Client: A single tyrosine sits among the glutamates, lysines and leucines of a largely helical site on MntR, a bacterial transcriptional regulator. What should a nanobody offer that surface?

The target sequence is: MGECVSSNESMEMYLETIYLLEKSNGHAHSVDIGKELGVTKASVTKATKHLKEDGYIIKEPYGSINLTKKGRELSKSIYKKHKIITLYLEHTLKVTTKVAEENACRLEHVLTDELFDAICRYLNSNNIKTSF

The starting nanobody is: QVQLVESGGGLVQPGGSLRLSCAASRSISILRETGWYRQAPGKERESVASHYLTVGPRYADSVKGRFTISRDNAKNTVYLQMNSLKPEDTAVYYCTTRSLFGRSESWGQGTQVTVSS

Predicted complex (target, then binder):
């Protein structure tokens, strides 16, 4: 059994963090991103450079960071997946919300679109509220 | 690390009400989970109420309809409104938080709630 690639934070975890900080405070700062992810300032700087190059964020003066339209749409999609997977696990498998939340947090980055769409169809056909 | 300080516990008669407060040392607005656990003498610690960032509040069956969790993000404070208190609610109540990706978990020192006639 081989170990997978590096334990570095995924792009999606950074985007989700930036999205939530932006919603809460109007923008995100590198220090807060590092705090939430438990990573060094150097790691945040490296990751945000790549996110800027890929068109997901804009860097503003004094370390302020905001999402582009492209970045915000992707980040909202990731957050929506978190909610839907949590509800699915909670309602169908009857696990505690704590267990559902933890596993949804892990699954939201790896679930294929086909499986996610199937989960959404299941919840809708069972009248489980997914809007928030 | 988040420091959490509970307050509002005390002695109350059955049927009474109490409101617990938990002051956090940092912003709570994007924490994955903020919540309350309790531990009665001789029993294991159990979840009472939690607020999850994505899905909102959840309650133990034993307190549904009587307890309400709420948050004031501007004050970095989590509340537990406890109504229609019963002797079975007697316990030390702990405020808890978990970070956005679950990498850290914080607990307060606890506040005693005693429901007795």
């Amino acid at each position: 059994m081989g170990e997978c690639v590096s334990s570095n934070e995924s792009m999606e975890m950074y985007l989700e963090t930036i999205y939530l900080l932006e919603k809460s405070n109007g923008h995100a700062h590198s220090v807060d991103i590092g705090k939430e992810l438990g990573v060094t300032k150097a790691s945040v700087t490296k990751a945000t450079k790549h996110l800027k190059e890929d068109g997901y964020i804009i860097k503003e003066p004094y370390g302020s960071i905001n999402l582009t339209k492209k970045g915000r749409e992707l980040s909202k999609s990731i957050y929506k997946k978190h909610k839907i997977i949590t509800l699915y696990l909670e309602h169908t498998l009857k696990v505690t919300t704590k267990v559902a939340e933890e596993n949804a947090c892990r699954l939201e980055h790896v679930l294929t679109d086909e499986l996610f769409d199937a989960i959404c169809r299941y919840l809708n056909s069972n009248n489980i509220k997914t809007s928030f | 690390q988040v420091q959490l300080v509970e307050s509002g516990g005390g002695l109350v008669q059955p049927g009474g009400s109490l409101r617990l407060s938990c002051a956090a040392s940092r912003s709570i607005s994007i924490l994955r989970e903020t919540g309350w656990y309790r531990q009665a003498p001789g029993k294991e610690r159990e979840s009472v109420a939690s607020h999850y960032l994505t899905v909102g509040p959840r309650y133990a069956d034993s307190v549904k309809g009587r307890f309400t969790i709420s948050r004031d993000n501007a004050k970095n404070t989590v509340y537990l409104q406890m109504n229609s208190l019963k002797p079975e609610d007697t316990a030390v109540y702990y405020c808890t938080t978990r970070s956005l990706f679950g990498r850290s978990e914080s607990w307060g020192q606890g506040t005693q709630v005693t429901v007795s006639s």

Consultant: Every structure and binding outcome here is computed, and none is measured. Numbering runs sequentially along each chain, without an antibody scheme. That tyrosine, the target's Tyr79, meets the binder's CDR2 loop. CDR1 lies against target Leu20, Leu21 and Glu36, and CDR3 reaches target Met13, Glu16 and Leu37.

Client: In the binder, take arginine 26 to glycine, tyrosine 52 to aspartate and leucine 100 to alanine. Is the effect on affinity positive, negative, or null?

Consultant: Strongly negative, as predicted. Arg26 forms a salt bridge with target Glu36, Tyr52 rests against target Thr97, Lys98 and Glu101, and Leu100 covers target Thr17 and Leu20. Shorter side chains probably forfeit these contacts, but the variant has no reliable pose, and no substitution can be singled out.

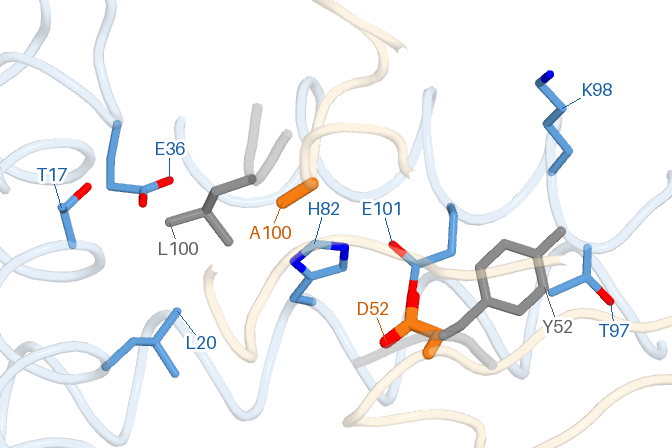
Tyrosine 52 to aspartate and leucine 100 to alanine are overlaid on the earlier pose, with old side chains gray, new ones orange and target residues, including Leu20 and Lys98, blue. Each close-up shows one of several predicted models, with close polar atoms joined by dashes; the text counts only contacts that most of the models share.

Client: Threonine 54 to tyrosine, leucine 100 to arginine, phenylalanine 101 to arginine and arginine 103 to methionine: keep or toss?

Consultant: Keep; predicted binding improves, and this becomes the baseline. Tyr54 retains threonine's contacts with target Tyr79, His82 and Lys83, and hydrogen bonds to Glu16 instead of Glu101. Arg100 still touches target Leu20 and adds a salt bridge to Glu16, while binder Arg98 gains one to target Glu101.

In exchange, Arg101 keeps only target Met13 and Leu37 of phenylalanine's partners, Met103 drops the hydrogen bond to that leucine's backbone, and binder Leu53 loses its backbone bond to target Tyr79. Engaging Glu16 may outweigh those losses, though the credit belongs to the group.

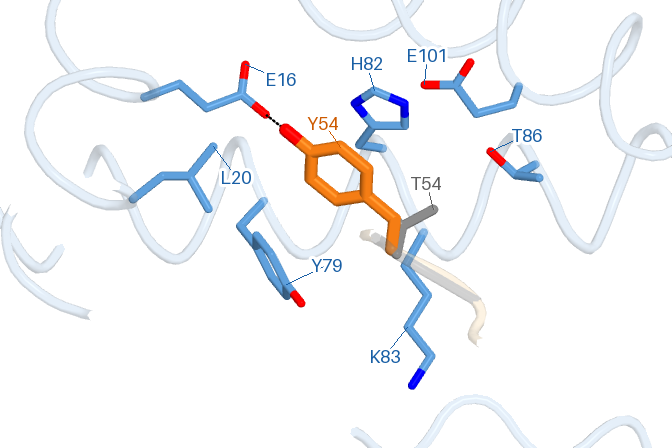
Threonine 54 to tyrosine is shown with target Glu16, Tyr79, His82 and Lys83.

Client: Sort arginine 98 to glycine into a bin: stronger binder, weaker binder, or no change.

Consultant: Weaker binder, by prediction. Arg98 lies against target Lys98, despite their like charges, and pairs with target Glu101. Glycine makes no lasting contact. Binder Glu33 picks up a salt bridge to target Lys98, apparently too little compensation, so arginine stays.

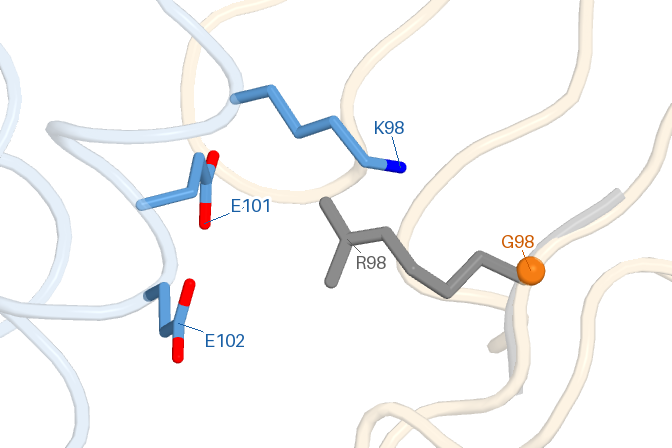
Arginine 98 to glycine is shown with target Lys98, Glu101 and Glu102.

Client: How does leucine 53 to proline compare with the baseline?

Consultant: It probably underperforms by a wide margin. Leu53 makes hydrophobic contact with target Leu20, and the proline variant cannot be placed with confidence. Proline restricts the backbone and removes its amide hydrogen, so it may distort CDR2 as well as disturb that contact.

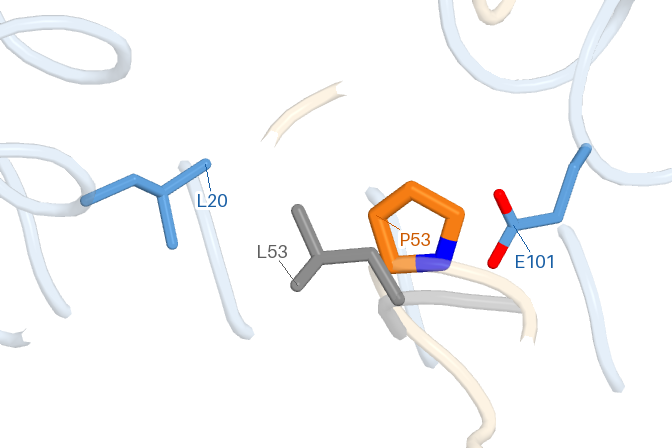
Leucine 53 to proline appears beside target Leu20 and Glu101.

Client: Give a verdict on tyrosine 54 to arginine, arginine 98 to aspartate and arginine 100 to lysine: tighter, looser, or the same?

Consultant: Much looser in the prediction, with no dependable pose. In the baseline, Tyr54 and Arg100 both engage target Glu16, and Arg98 pairs with target Glu101. Aspartate would face that glutamate with a like charge, and the aromatic ring beside target Tyr79 is gone. Either could hurt, as could lysine's shorter reach.

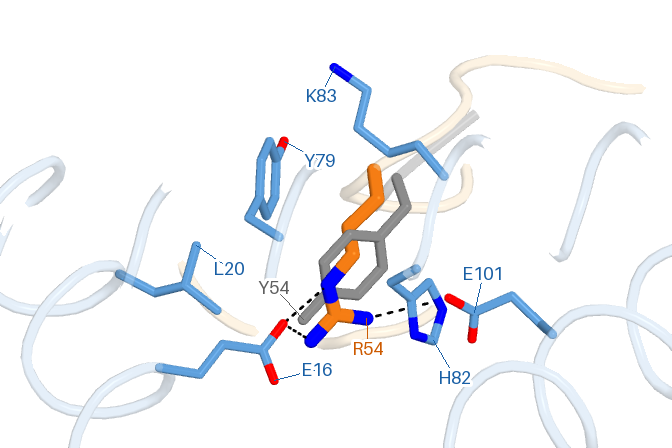
Tyrosine 54 to arginine is drawn among target Glu16, Tyr79, His82 and Lys83.

Client: Does a variant with glutamate 33 to alanine, tyrosine 54 to aspartate, arginine 58 to phenylalanine and arginine 101 to tyrosine hold on more tightly?

Consultant: Seemingly not; its predicted grip loosens sharply, and no convincing pose emerges. Phenylalanine cannot reproduce Arg58's salt bridge to target Glu90, and Asp54 would put negative charge near target Glu16. Those are plausible causes, but Glu33, which grazes target Lys98, and Arg101, against target Met13 and Leu37, change too.

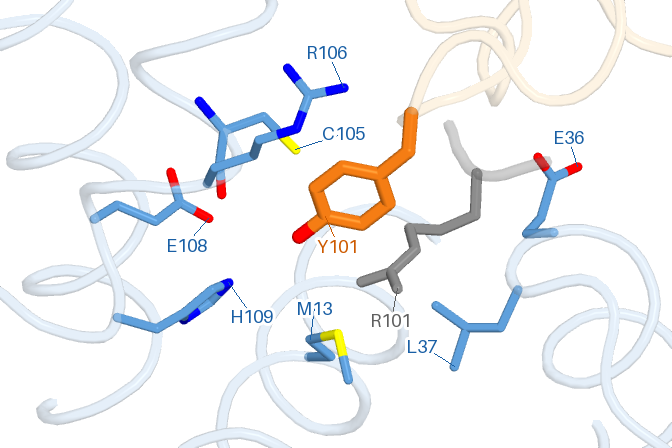
Arginine 101 to tyrosine is overlaid on the earlier pose near target Met13, Leu37 and Cys105.

Client: Is the effect of glycine 102 to isoleucine positive, negative, or null?

Consultant: Positive for predicted affinity, so it joins the baseline. Glycine has no steady partner, whereas isoleucine nestles against target Cys105 and Arg106. Binder Arg32 and Arg98 also gain salt bridges to target Glu102, and Arg98's like-charge encounter with target Lys98 eases. The branched hydrophobic side chain seems to cover unused surface and may help settle the loop.

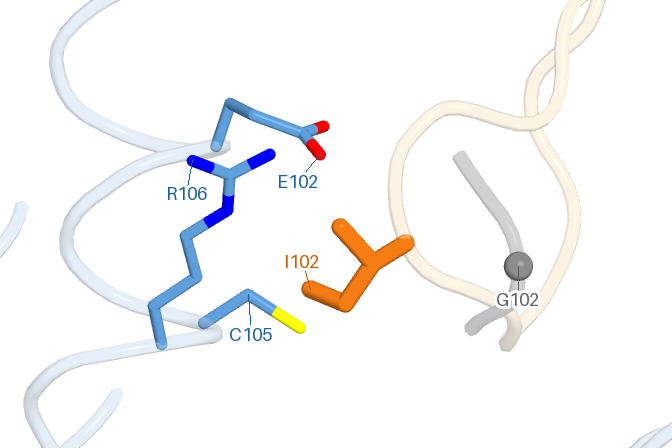
Glycine 102 to isoleucine is shown near target Glu102, Cys105 and Arg106, with the old binder laid onto the new pose.

Client: Isoleucine 30 to asparagine, tyrosine 54 to proline, isoleucine 102 to glycine and methionine 103 to arginine: keep or toss?

Consultant: Toss; computed binding worsens greatly. In the baseline, Ile30 contacts target Leu20, Leu21 and Glu36, and Met103 now lies against target Glu102 and Arg106. The variant makes both positions more polar, removes the Tyr54 ring and undoes the helpful Ile102. Without a trustworthy pose, their separate effects are unclear.

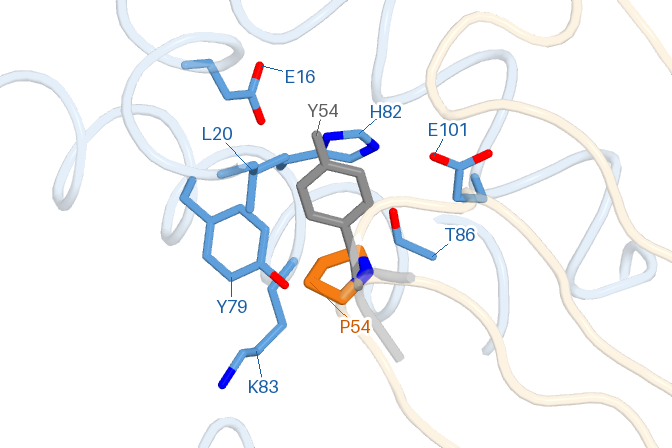
Tyrosine 54 to proline appears with target Glu16, Tyr79, His82 and Lys83.

Client: Which bin takes arginine 26 to asparagine, arginine 58 to aspartate and arginine 98 to glutamine: stronger, weaker, or no change?

Consultant: A far weaker predicted binder, with no settled pose. Arg26 pairs with target Glu36, Arg58 with target Glu90, and Arg98 with target Glu101 and Glu102. Neutral amides cannot form salt bridges, and aspartate could repel Glu90, which suggests that these charge pairs matter collectively.

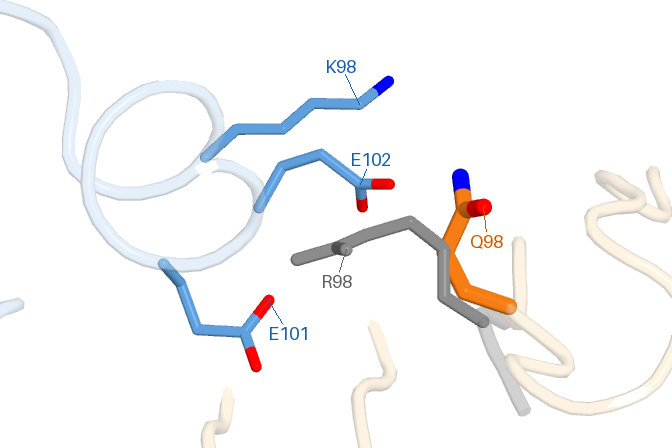
Arginine 98 to glutamine is overlaid on the earlier pose beside target Lys98, Glu101 and Glu102.

Client: Evaluate leucine 31 to alanine, proline 57 to threonine and arginine 101 to lysine against the baseline.

Consultant: The variant probably outperforms it, and all three substitutions carry forward. Arg101, by now resting on target Leu37 and Gly38, gives way to a lysine whose backbone hydrogen bonds to the backbone of target Glu36. Ala31 loses leucine's faint touch on that glutamate, and position 57 has no steady contact either way. The loops may sit better, but the contacts explain little.

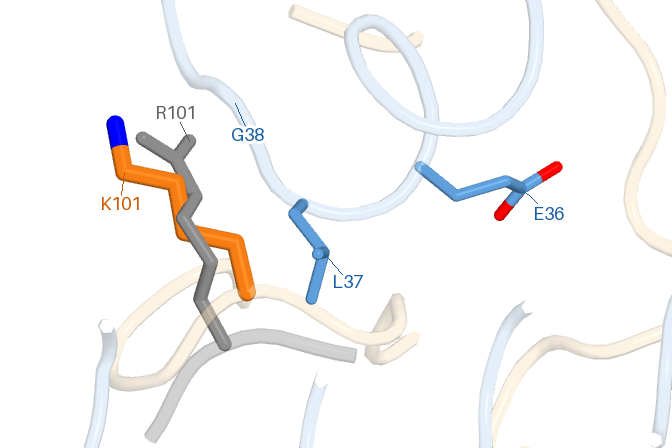
Arginine 101 to lysine is shown with target Glu36, Leu37 and Gly38.

Client: Your verdict on isoleucine 30 to glutamine, arginine 58 to lysine and serine 99 to tyrosine: tighter, looser, or the same?

Consultant: Far looser, as modelled. Gln30 loses target Leu21, though it gains Thr17 and a backbone hydrogen bond to Glu36. Lys58 stays on target Thr97 but misses the Glu90 salt bridge, and Tyr99 loses serine's light contact with target Glu36. Hydrogen bonds to target Ser24 and His82 vanish while others form to Glu36 and Thr17. New polar contacts apparently cannot replace what is lost.

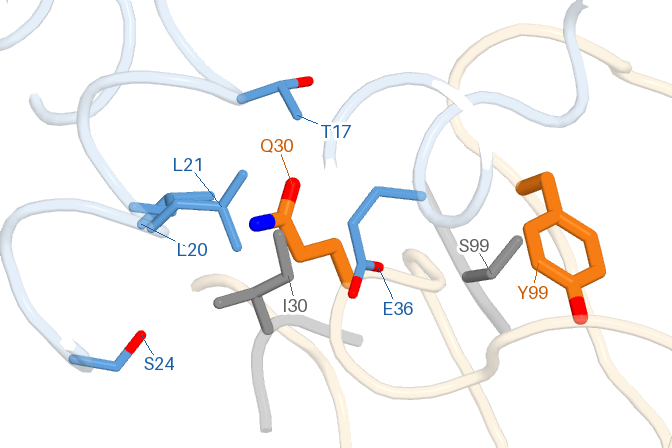
Isoleucine 30 to glutamine and serine 99 to tyrosine are drawn with target Leu20, Leu21 and Glu36.

Client: With isoleucine 30 to methionine, glutamate 33 to tyrosine, serine 99 to glycine and lysine 101 to serine, does it hold on more tightly?

Consultant: Seemingly not; its computed grip is much looser. Met30 keeps isoleucine's partners and Tyr33 leans on target Lys98, but Gly99 has no steady contact. Ser101 loses the backbone bond to target Glu36 and only brushes Leu37. Binder Arg98 also lets go of target Lys98 and Glu101, and Tyr54 loses a hydrogen bond to target His82, so the cost may be partly indirect.

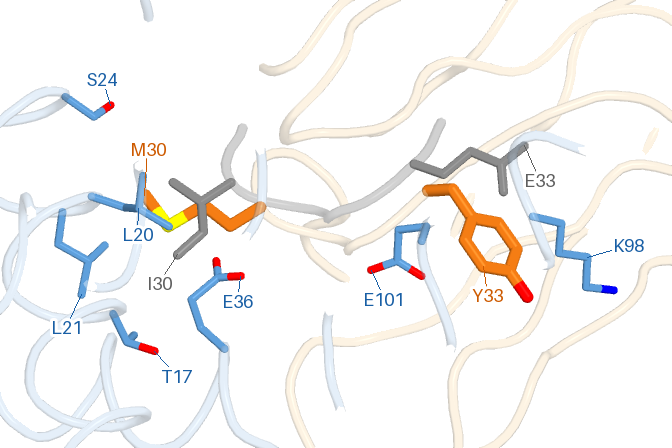
Isoleucine 30 to methionine and glutamate 33 to tyrosine appear with target Leu20, Leu21, Lys98 and Glu101.

Client: Is tyrosine 52 to glutamate positive, negative, or null for affinity?

Consultant: Predicted to be strongly negative. Tyr52 lies against target Thr97, Lys98 and Glu101 and hydrogen bonds to the Lys98 backbone, while the variant finds no reliable placement. Glutamate lacks the broad ring and probably meets repulsion from target Glu101, despite the lysine nearby.

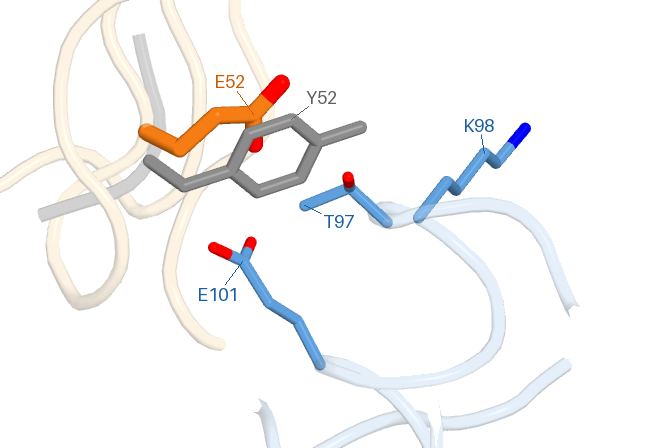
Tyrosine 52 to glutamate is shown beside target Thr97, Lys98 and Glu101.

Client: Serine 27 to arginine, arginine 100 to histidine and lysine 101 to tryptophan: keep or toss?

Consultant: Toss; expected binding worsens. Where serine only skims target Glu36, Arg27 reaches target Leu21 and pairs with Asp32. Trp101 retains the backbone bond and adds target Leu37 and Gly38. However, His100 keeps target Leu20 without the Glu16 salt bridge or Glu36 contact, and binder Tyr52 loses its hydrogen bond. A shorter, mostly neutral histidine may cost more than the others add.

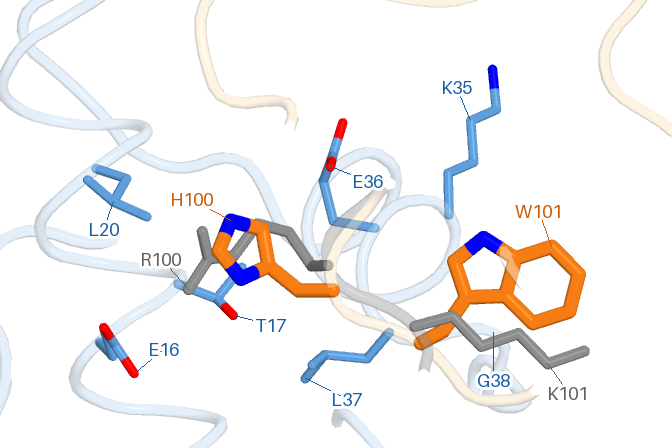
Arginine 100 to histidine and lysine 101 to tryptophan are drawn with target Glu16, Leu20, Glu36 and Leu37.

Client: Sort glutamate 33 to arginine: stronger binder, weaker binder, or no change.

Consultant: Weaker binder, the prediction says. Glu33 hardly contacts target Lys98, but arginine brings a like charge close to it. Binder Arg98 loses its contact with that lysine and its salt bridge to target Glu101. A new hydrogen bond from binder Arg58 to target Thr97 seems insufficient to offset this.

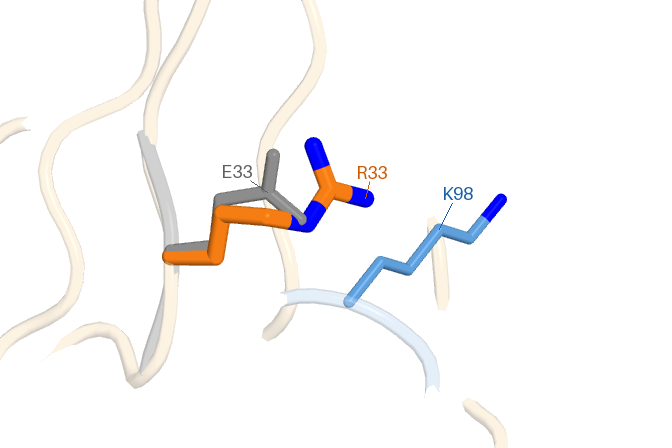
Glutamate 33 to arginine appears next to target Lys98.

Client: Which design comes out best overall?

Consultant: The baseline carrying Ala31, Tyr54, Thr57, Arg100, Lys101, Ile102 and Met103: QVQLVESGGGLVQPGGSLRLSCAASRSISIARETGWYRQAPGKERESVASHYLYVGTRYADSVKGRFTISRDNAKNTVYLQMNSLKPEDTAVYYCTTRSRKIMSESWGQGTQVTVSS

It is predicted to bind far better than the start, with moderate confidence in the interface. Some contacts have shifted: Ile102 now rests on target Met13, and Arg26 hydrogen bonds to the backbone of target Lys35.

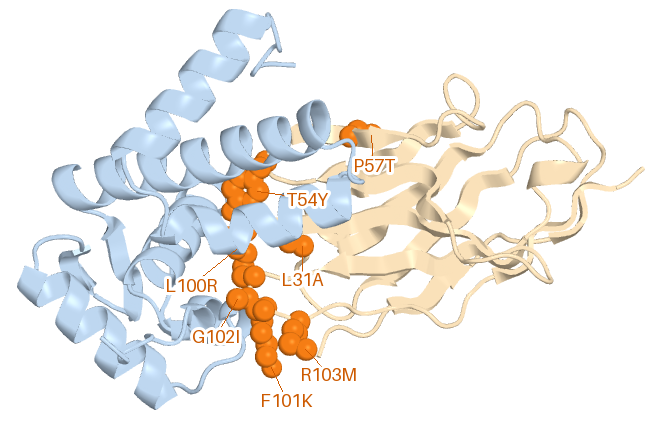
The whole final complex shows the target in pale blue and the binder in pale orange, with side chains that differ from the start as orange spheres.

Client: So what does this target want from a binder?

Consultant: The predictions favor arginines facing its glutamates: binder Arg58 at Glu90, Arg100 at Glu16, and Arg32 and Arg98 at Glu101 and Glu102. They favor tyrosines at binder positions 52 and 54, combining packing with hydrogen bonds, and hydrophobic side chains at 30 and 53, over target Leu20, and at 102. Single substitutions support Tyr52, Leu53, Arg98 and Ile102; the others rest on grouped changes or contacts alone.

They disfavor acidic or proline replacements at CDR2's contact positions and the loss of those arginine salt bridges. Positive charge appears to need an acidic partner, so avoid it at binder position 33, where it faces the target's Lys98.